User: How does this 75-residue minibinder sit on its target, a YbjN domain-containing protein from an Actinomycetales bacterium?

Target: MLAQPVTPLTPSRLLTALGVLAPEVHSSPQGNHLIEIDGELVRIEHRPDRPFALTASTRWRRRLPVDHSSAVREFADESNRDLPPTRTSISVTDSGHLEVQVSLTHLVIGGVSDNQLAGWIGRGTNALLTQLGRLDRRFPEPAPLEDT

Starting binder: MSRIEELKEKVEELEKGISFGLFQDINDEFGEEFPLEAVKIFNRWQDAPLSEAKELVREFIKVMKKFIEEELKKQ

Folding the sequences together gives this model.
């Protein structure tokens, strides 16, 4: 297998890699990229003020009321403790609902090859979607009521 | 407290009880300080089967304790 060069991650290299994975990439000059994978919006971020880190994140679509806070925090703590590679985090919106985010970070100190970059984006986005699936199974949508 | 002393405290906390969340927090906050060997362990951990995941964190701790000790001697 031929070795590929390991070079510093650049905005153009990241954008090219994302374009292979997703048909549309919505980018900002600050190094934020938004893509859609299997119906989920994923943010890929390589910020100029944190050049050592490449972060992927997504927001769980459910907006549970804050009354579920203990159960959701317990779930997040357990998965964060025991289930690599993602981190689940929670915040409360001004409207009293839980916002749940799933993220992971890749360290790109010393550079990254094109194969490493592509592999991480693919596996990283899959890991995010896997955790969203765990959230869906733990907190399922209520069953529709039969003809109230 | 210096950055390296903060890192030391976090690595000691991780050693007392392995938590993948704490491991990720350490890497996210302090990753720019790491020796390349530690970076490679963290990145390999992301793809490791669960059965190997804790051992990789132990390898990371070992590398980091040596690195931190050397950095503190420079102060």

Advisor: Every structure and binding effect here is computed by a predictive model, not measured. The binder's second helix runs from the target's Asn80–Pro84 stretch across Arg87 and Thr105 to Phe52. Its third helix covers the target's Pro85, His106, Leu107 and Ile109 and reaches Trp120 and Arg123.

User: In the binder, loop residue Phe34 rests on the target's Leu107, and Ala53 in helix 4 grazes Pro84. Does Phe34Lys/Ala53Lys make it a weaker binder?

Advisor: Yes, it is predicted to be weaker. Lys53 lies against Pro84, but Lys34 hardly reaches Leu107, and hydrogen bonds from the binder's Phe20 and Gln24 disappear. Lysine may suit these nonpolar spots poorly, though neither substitution can be blamed individually.

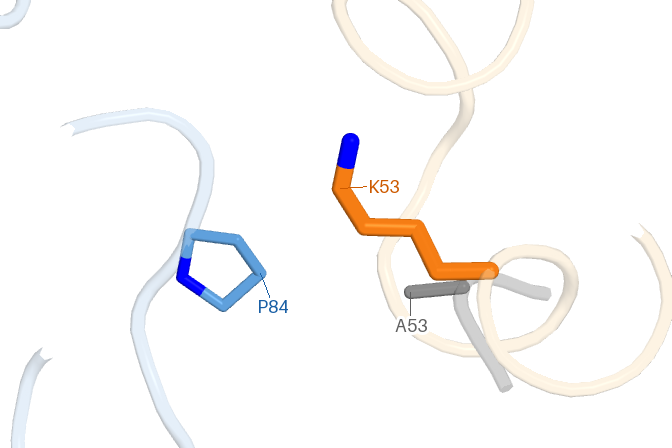
Ala53Lys beside the target's Pro84, with the old side chain gray, the new one orange and target residues blue. The close-ups each come from a single predicted structure, whose polar contacts are dashed; the discussion ignores those that don't recur across predictions.

User: Trp45, in binder helix 3, lies against the target's Pro84 and Pro85. Does Trp45Asp compromise recognition?

Advisor: No, predicted recognition is essentially unaffected, and the starting design remains the incumbent. Asp45 makes no lasting contact, while neighboring contacts rearrange, suggesting that the ring is dispensable.

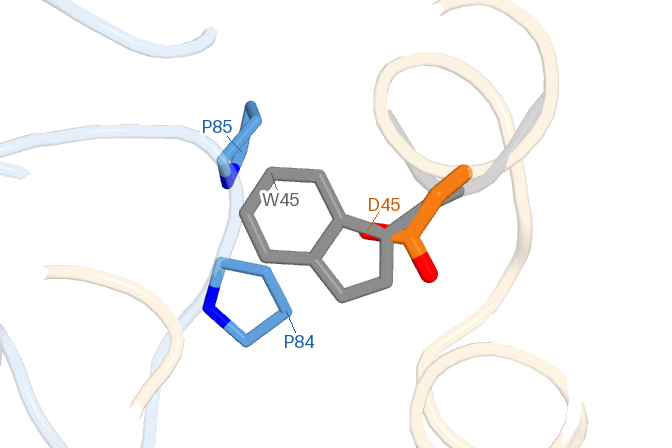
Trp45Asp with the target's Pro84 and Pro85.

User: On the same helix, Asn43 hydrogen-bonds to the target's His106 and Leu107 backbone. Gln46 touches Pro85 and bonds to His106, Trp120 and the Thr105 backbone. Is Asn43Trp/Gln46Leu an improvement or a regression?

Advisor: A large predicted regression, with no reliable binding arrangement. Losing both amides probably dismantles that hydrogen-bond network, although tryptophan's bulk could also contribute.

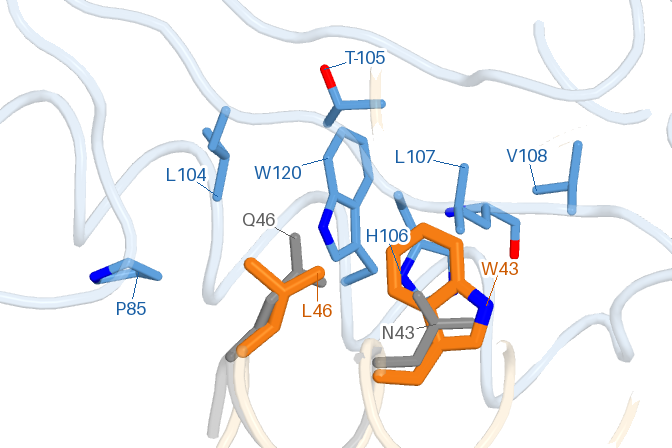
Asn43Trp/Gln46Leu overlaid on the incumbent's pose, near target residues including Thr105, His106, Leu107 and Trp120.

User: Val39, also in helix 3, nestles against the target's Leu107 and Ile109. Does Val39Asp enhance binding?

Advisor: No, predicted binding falls sharply, and the mutant cannot be placed with confidence. Burying a carboxylate against hydrophobic side chains is likely too costly.

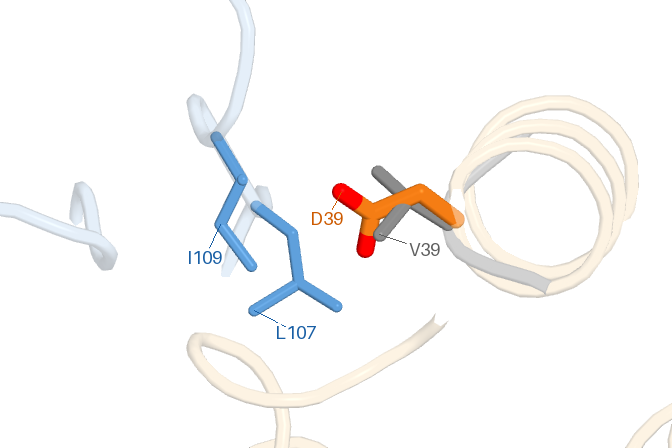
Val39Asp overlaid on the incumbent's pose, with the target's Leu107 and Ile109.

User: Leu50, in binder helix 4, contacts the target's Pro84. With Leu50Met, would the binder hold on more firmly?

Advisor: No, far less firmly in the prediction, which finds no dependable pose. Leucine's branched shape may matter, but its modest contact does not explain so large an effect.

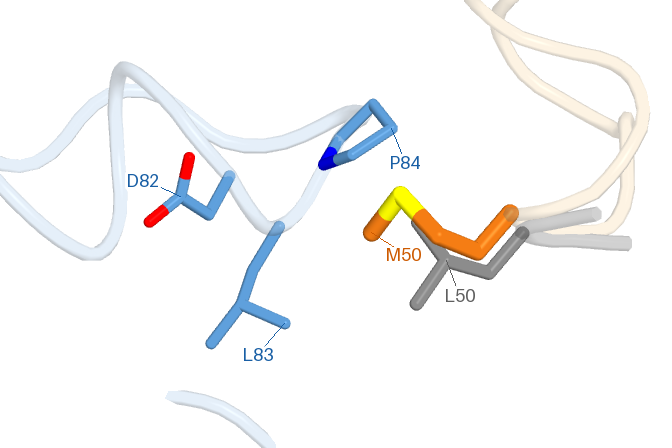
Leu50Met with the target's Asp82, Leu83 and Pro84.

User: Asp28, in binder helix 2, forms a salt bridge with the target's Arg87 and hydrogen-bonds to Thr105 and, through backbone, Arg50. Ala53 skims Pro84. How does Asp28Glu/Ala53Ile affect affinity?

Advisor: Predicted affinity drops steeply, and the pose becomes uncertain. Both side chains grow, and this mutant alone cannot show which is responsible.

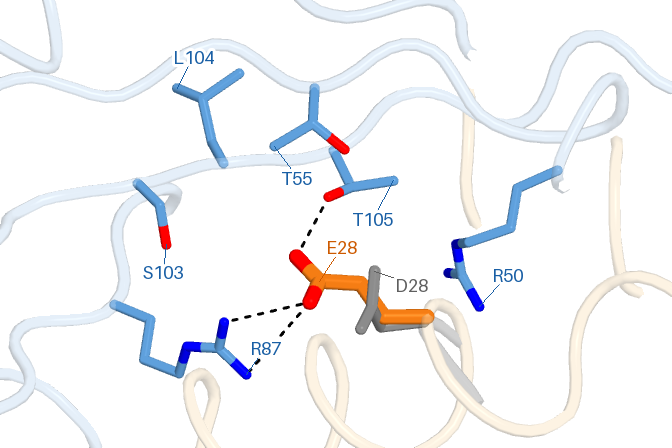
Asp28Glu with target residues including Arg50, Arg87 and Thr105.

User: Gln46 bonds to the target's Thr105, His106 and Trp120, while its neighbor Asp47 pairs with Arg123. Does Gln46Tyr/Asp47Glu weaken the binder?

Advisor: Yes, greatly, according to the prediction, and no convincing complex emerges. Tyrosine may disrupt the amide's bonds, or glutamate may misplace the charge; their effects are not separated here.

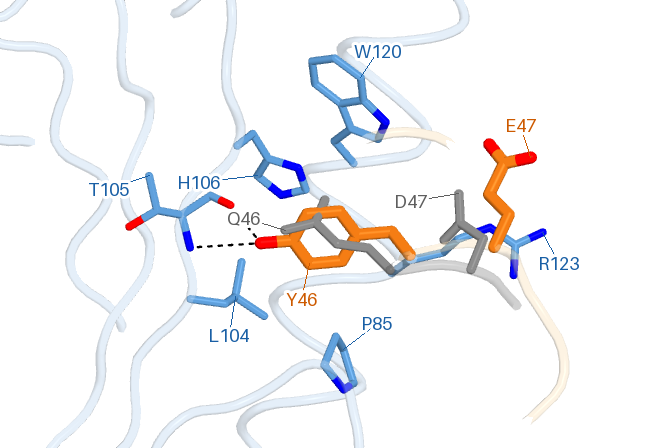
Gln46Tyr/Asp47Glu with target residues including Thr105, His106, Trp120 and Arg123.

User: Return to the binder's Asp28, which engages Arg50, Arg87 and Thr105. Does Asp28Glu alone compromise recognition?

Advisor: No, predicted recognition improves, and this mutant becomes the incumbent. Glu28 keeps those interactions and also packs against Thr105, probably thanks to its extra methylene, although the binder's Phe34 loses Leu107. This points to Ala53Ile, alone or in combination, as the earlier pair's problem.

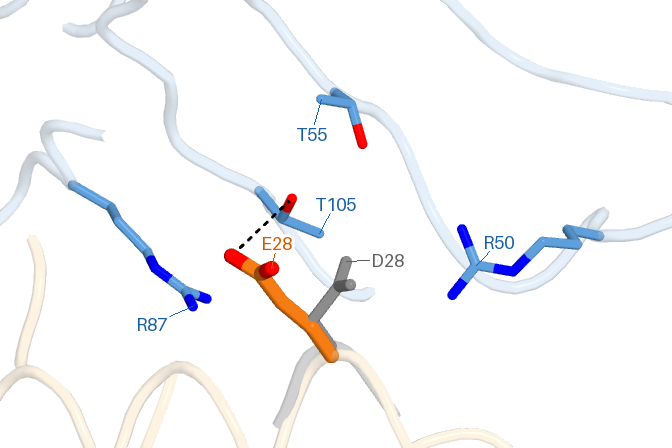
Asp28Glu with the target's Arg50, Thr55, Arg87 and Thr105.

User: Glu32, in binder helix 2, leans on the target's Phe52. Is Glu32Asn an improvement or a regression over the incumbent?

Advisor: A large regression in predicted binding. Asn32 still meets Phe52, but Glu28 loses its Arg50 bond and Thr105 packing, and the binder's Leu36 leaves Ile109. Despite small gains elsewhere, the shorter, neutral side chain seems to unsettle this end of the interface.

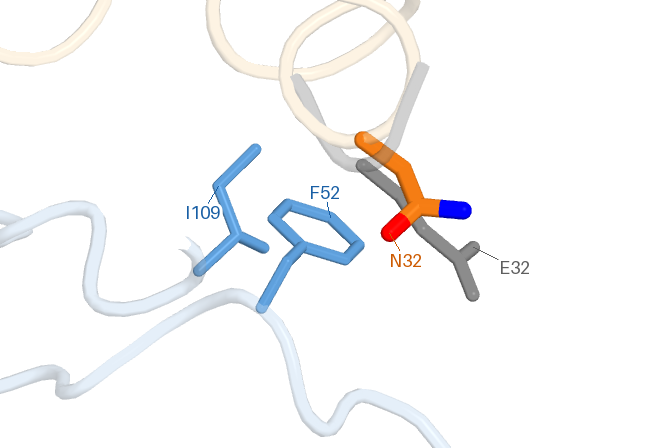
Glu32Asn with the target's Phe52 and Ile109.

User: Phe20, in binder helix 2, lies against the target's Arg81, Asp82 and Pro84, with a backbone hydrogen bond to Arg81. Does Phe20Tyr enhance binding?

Advisor: No, predicted binding is about the same, so Phe20 stays. Tyr20 preserves those contacts and adds a backbone bond to Asn80, but its hydroxyl apparently contributes little.

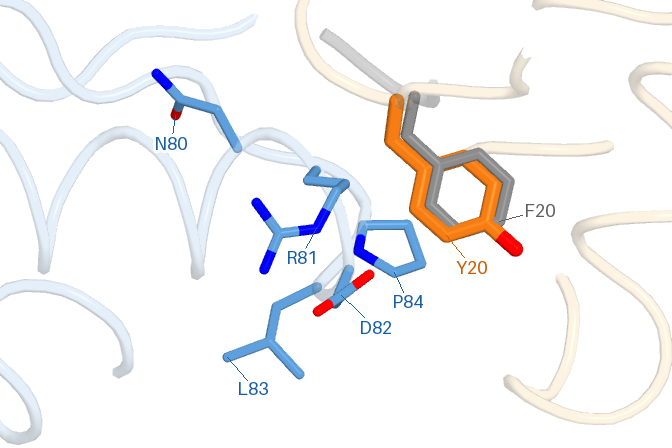
Phe20Tyr along the target's Asn80 to Pro84.

User: The binder's loop residue Ser19 brushes the target's Arg81, and Gln24 in helix 2 bonds to the Thr86 backbone. Would Ser19Asp/Gln24His give a firmer hold?

Advisor: Yes, a firmer hold is predicted, and both substitutions enter the incumbent. Asp19 settles against Arg81, while His24 trades the Thr86 bond for contact with Arg87. An acid and a flat ring plausibly suit these arginines, but the credit cannot be divided.

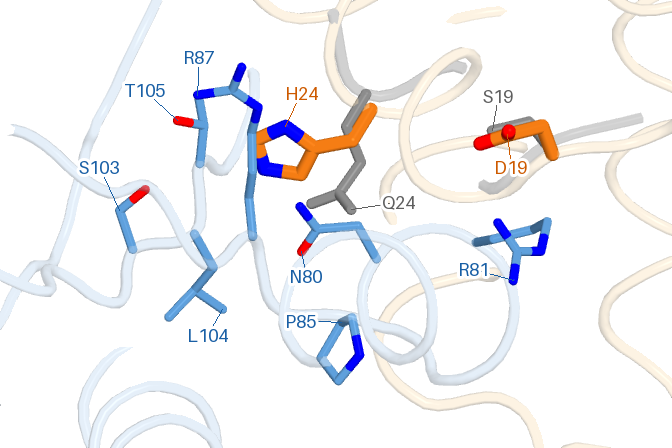
Ser19Asp/Gln24His with target residues including Arg81, Pro85 and Arg87.

User: Phe20 sits on the target's Arg81, Asp82 and Pro84, and Asp47 forms a salt bridge with Arg123. What does Phe20Trp/Asp47Gln do to affinity?

Advisor: Predicted affinity decreases sharply. Trp20 spreads across Asn80 to Pro84, and Gln47 still hydrogen-bonds to Arg123 but without the salt bridge. Either the lost charge or the larger ring could be responsible; broader contact does not guarantee a better fit.

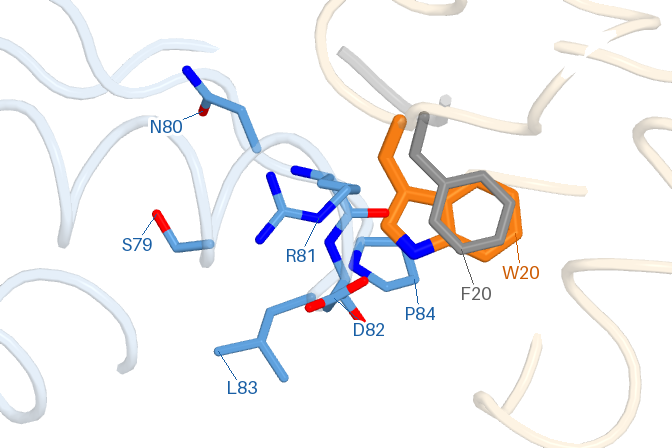
Phe20Trp along the target's Ser79 to Pro84.

User: The binder's Glu52, in helix 4, has no consistent target contact. Does Glu52Lys make the binder weaker?

Advisor: No, predicted binding is unchanged, and the incumbent stands. Lys52 also stays clear of the target, which probably explains why reversing the charge matters so little.

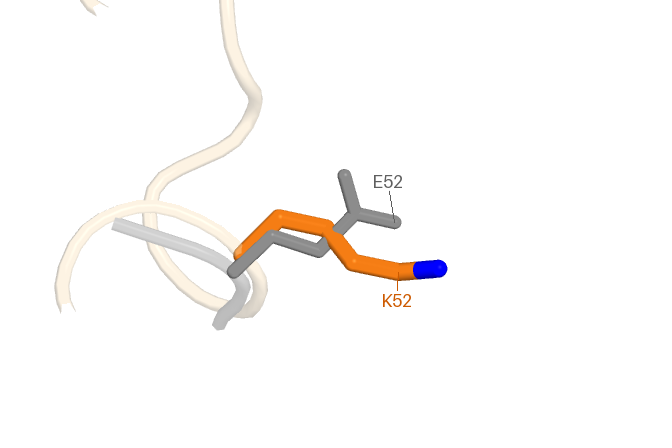
Glu52Lys, with no target residue close enough to draw.

User: The binder's Asp19 meets the target's Arg81, and Glu32 meets Phe52. Does Asp19Ser/Glu32Ala compromise recognition?

Advisor: Yes, severely in the prediction. Ser19 has no stable contact, Glu28 loses its Thr105 bond, and Ala32 now touches Arg81, suggesting that the binder has shifted. This fits the Glu32Asn result, though losing Asp19 may contribute.

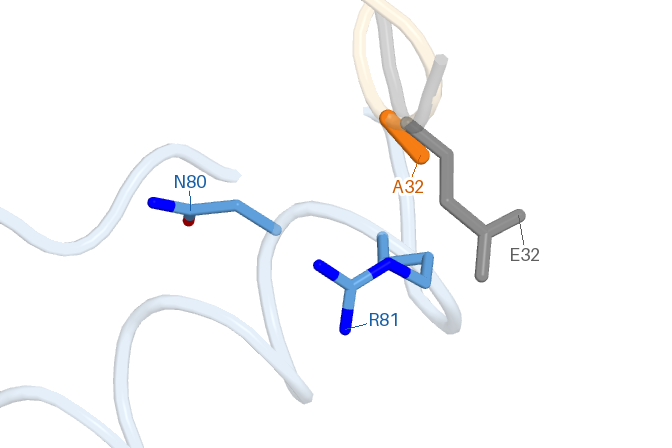
Glu32Ala, with the old binder overlaid on the new pose, near the target's Asn80 and Arg81.

User: Asn27, in binder helix 2, presses on the target's Leu107. Is Asn27Ala an improvement or a regression?

Advisor: A predicted improvement, making this mutant the incumbent. Ala27 only grazes Phe52 and Leu107, while the binder's Phe34 regains its Leu107 contact. Removing a polar amide may let this hydrophobic patch close up, and alanine also favors helices.

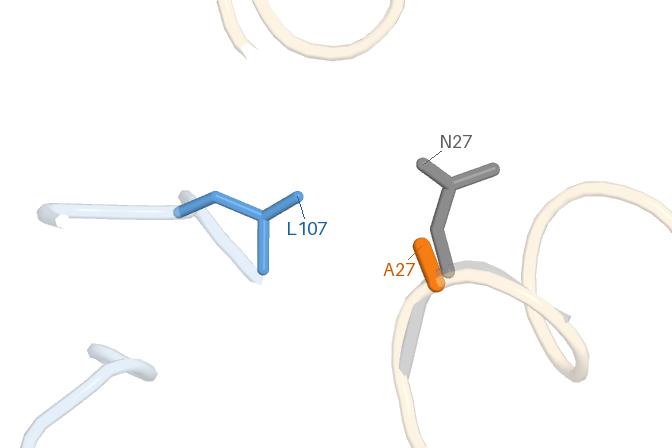
Asn27Ala with the target's Leu107.

User: The binder's Gln46 now touches Pro85 and bonds to His106 and the Thr105 backbone. Does Gln46Tyr alone enhance binding?

Advisor: No, it reduces predicted binding, so Gln46 stays. Tyr46 lies against Pro85 and His106 without those hydrogen bonds, and packing apparently cannot replace them.

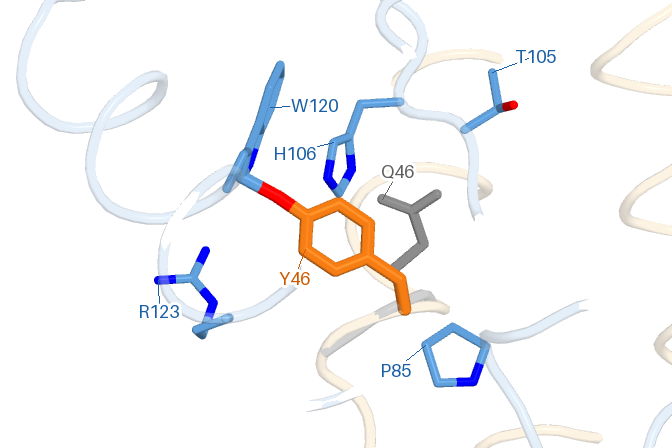
Gln46Tyr with the target's Pro85, Thr105, His106, Trp120 and Arg123.

User: Which design comes out best overall?

Advisor: The one carrying Ser19Asp/Gln24His/Asn27Ala/Asp28Glu. It is predicted to bind far better than the start, with a confidently modelled interface.

Final binder: MSRIEELKEKVEELEKGIDFGLFHDIAEEFGEEFPLEAVKIFNRWQDAPLSEAKELVREFIKVMKKFIEEELKKQ

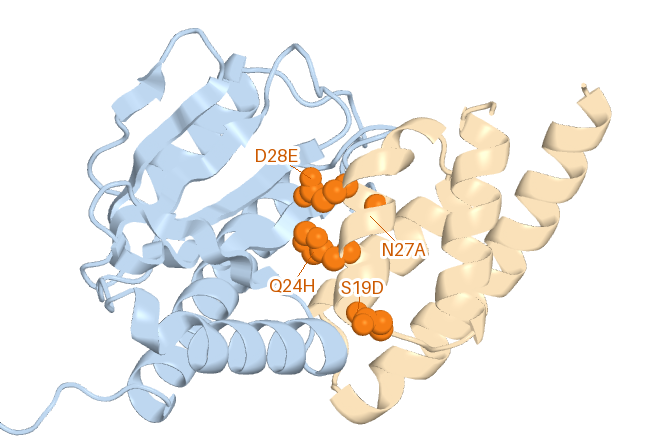
The whole final complex, with the target pale blue, the binder pale orange and side chains that differ from the start as orange spheres.

User: What does this target want from a binder?

Advisor: The predictions favor nonpolar cover for the target's Leu107 and Ile109, supplied by the binder's Phe34, Leu36, Val39 and Phe42, with a small alanine at 27. Alongside, they favor the amides Asn43 and Gln46, which bond to His106 and the neighboring backbone.

The target's arginines are met mostly by acids. In the final model, Asp19 touches Arg81, Asp25 pairs with Arg87 beside His24, Glu28 pairs with Arg50 while reaching Thr105, and Asp47 pairs with Arg123. The predictions also favor glutamate at 32, phenylalanine or tyrosine at 20, and leucine at 50, whereas binder positions 45 and 52 tolerate the substitutions tried.

They disfavor an acid at 39, a shortened, neutral residue at 32, methionine at 50 and tyrosine at 46. Enlarging Ala53 or replacing Asn43 or Asp47 also looks risky, though that evidence comes only from paired substitutions.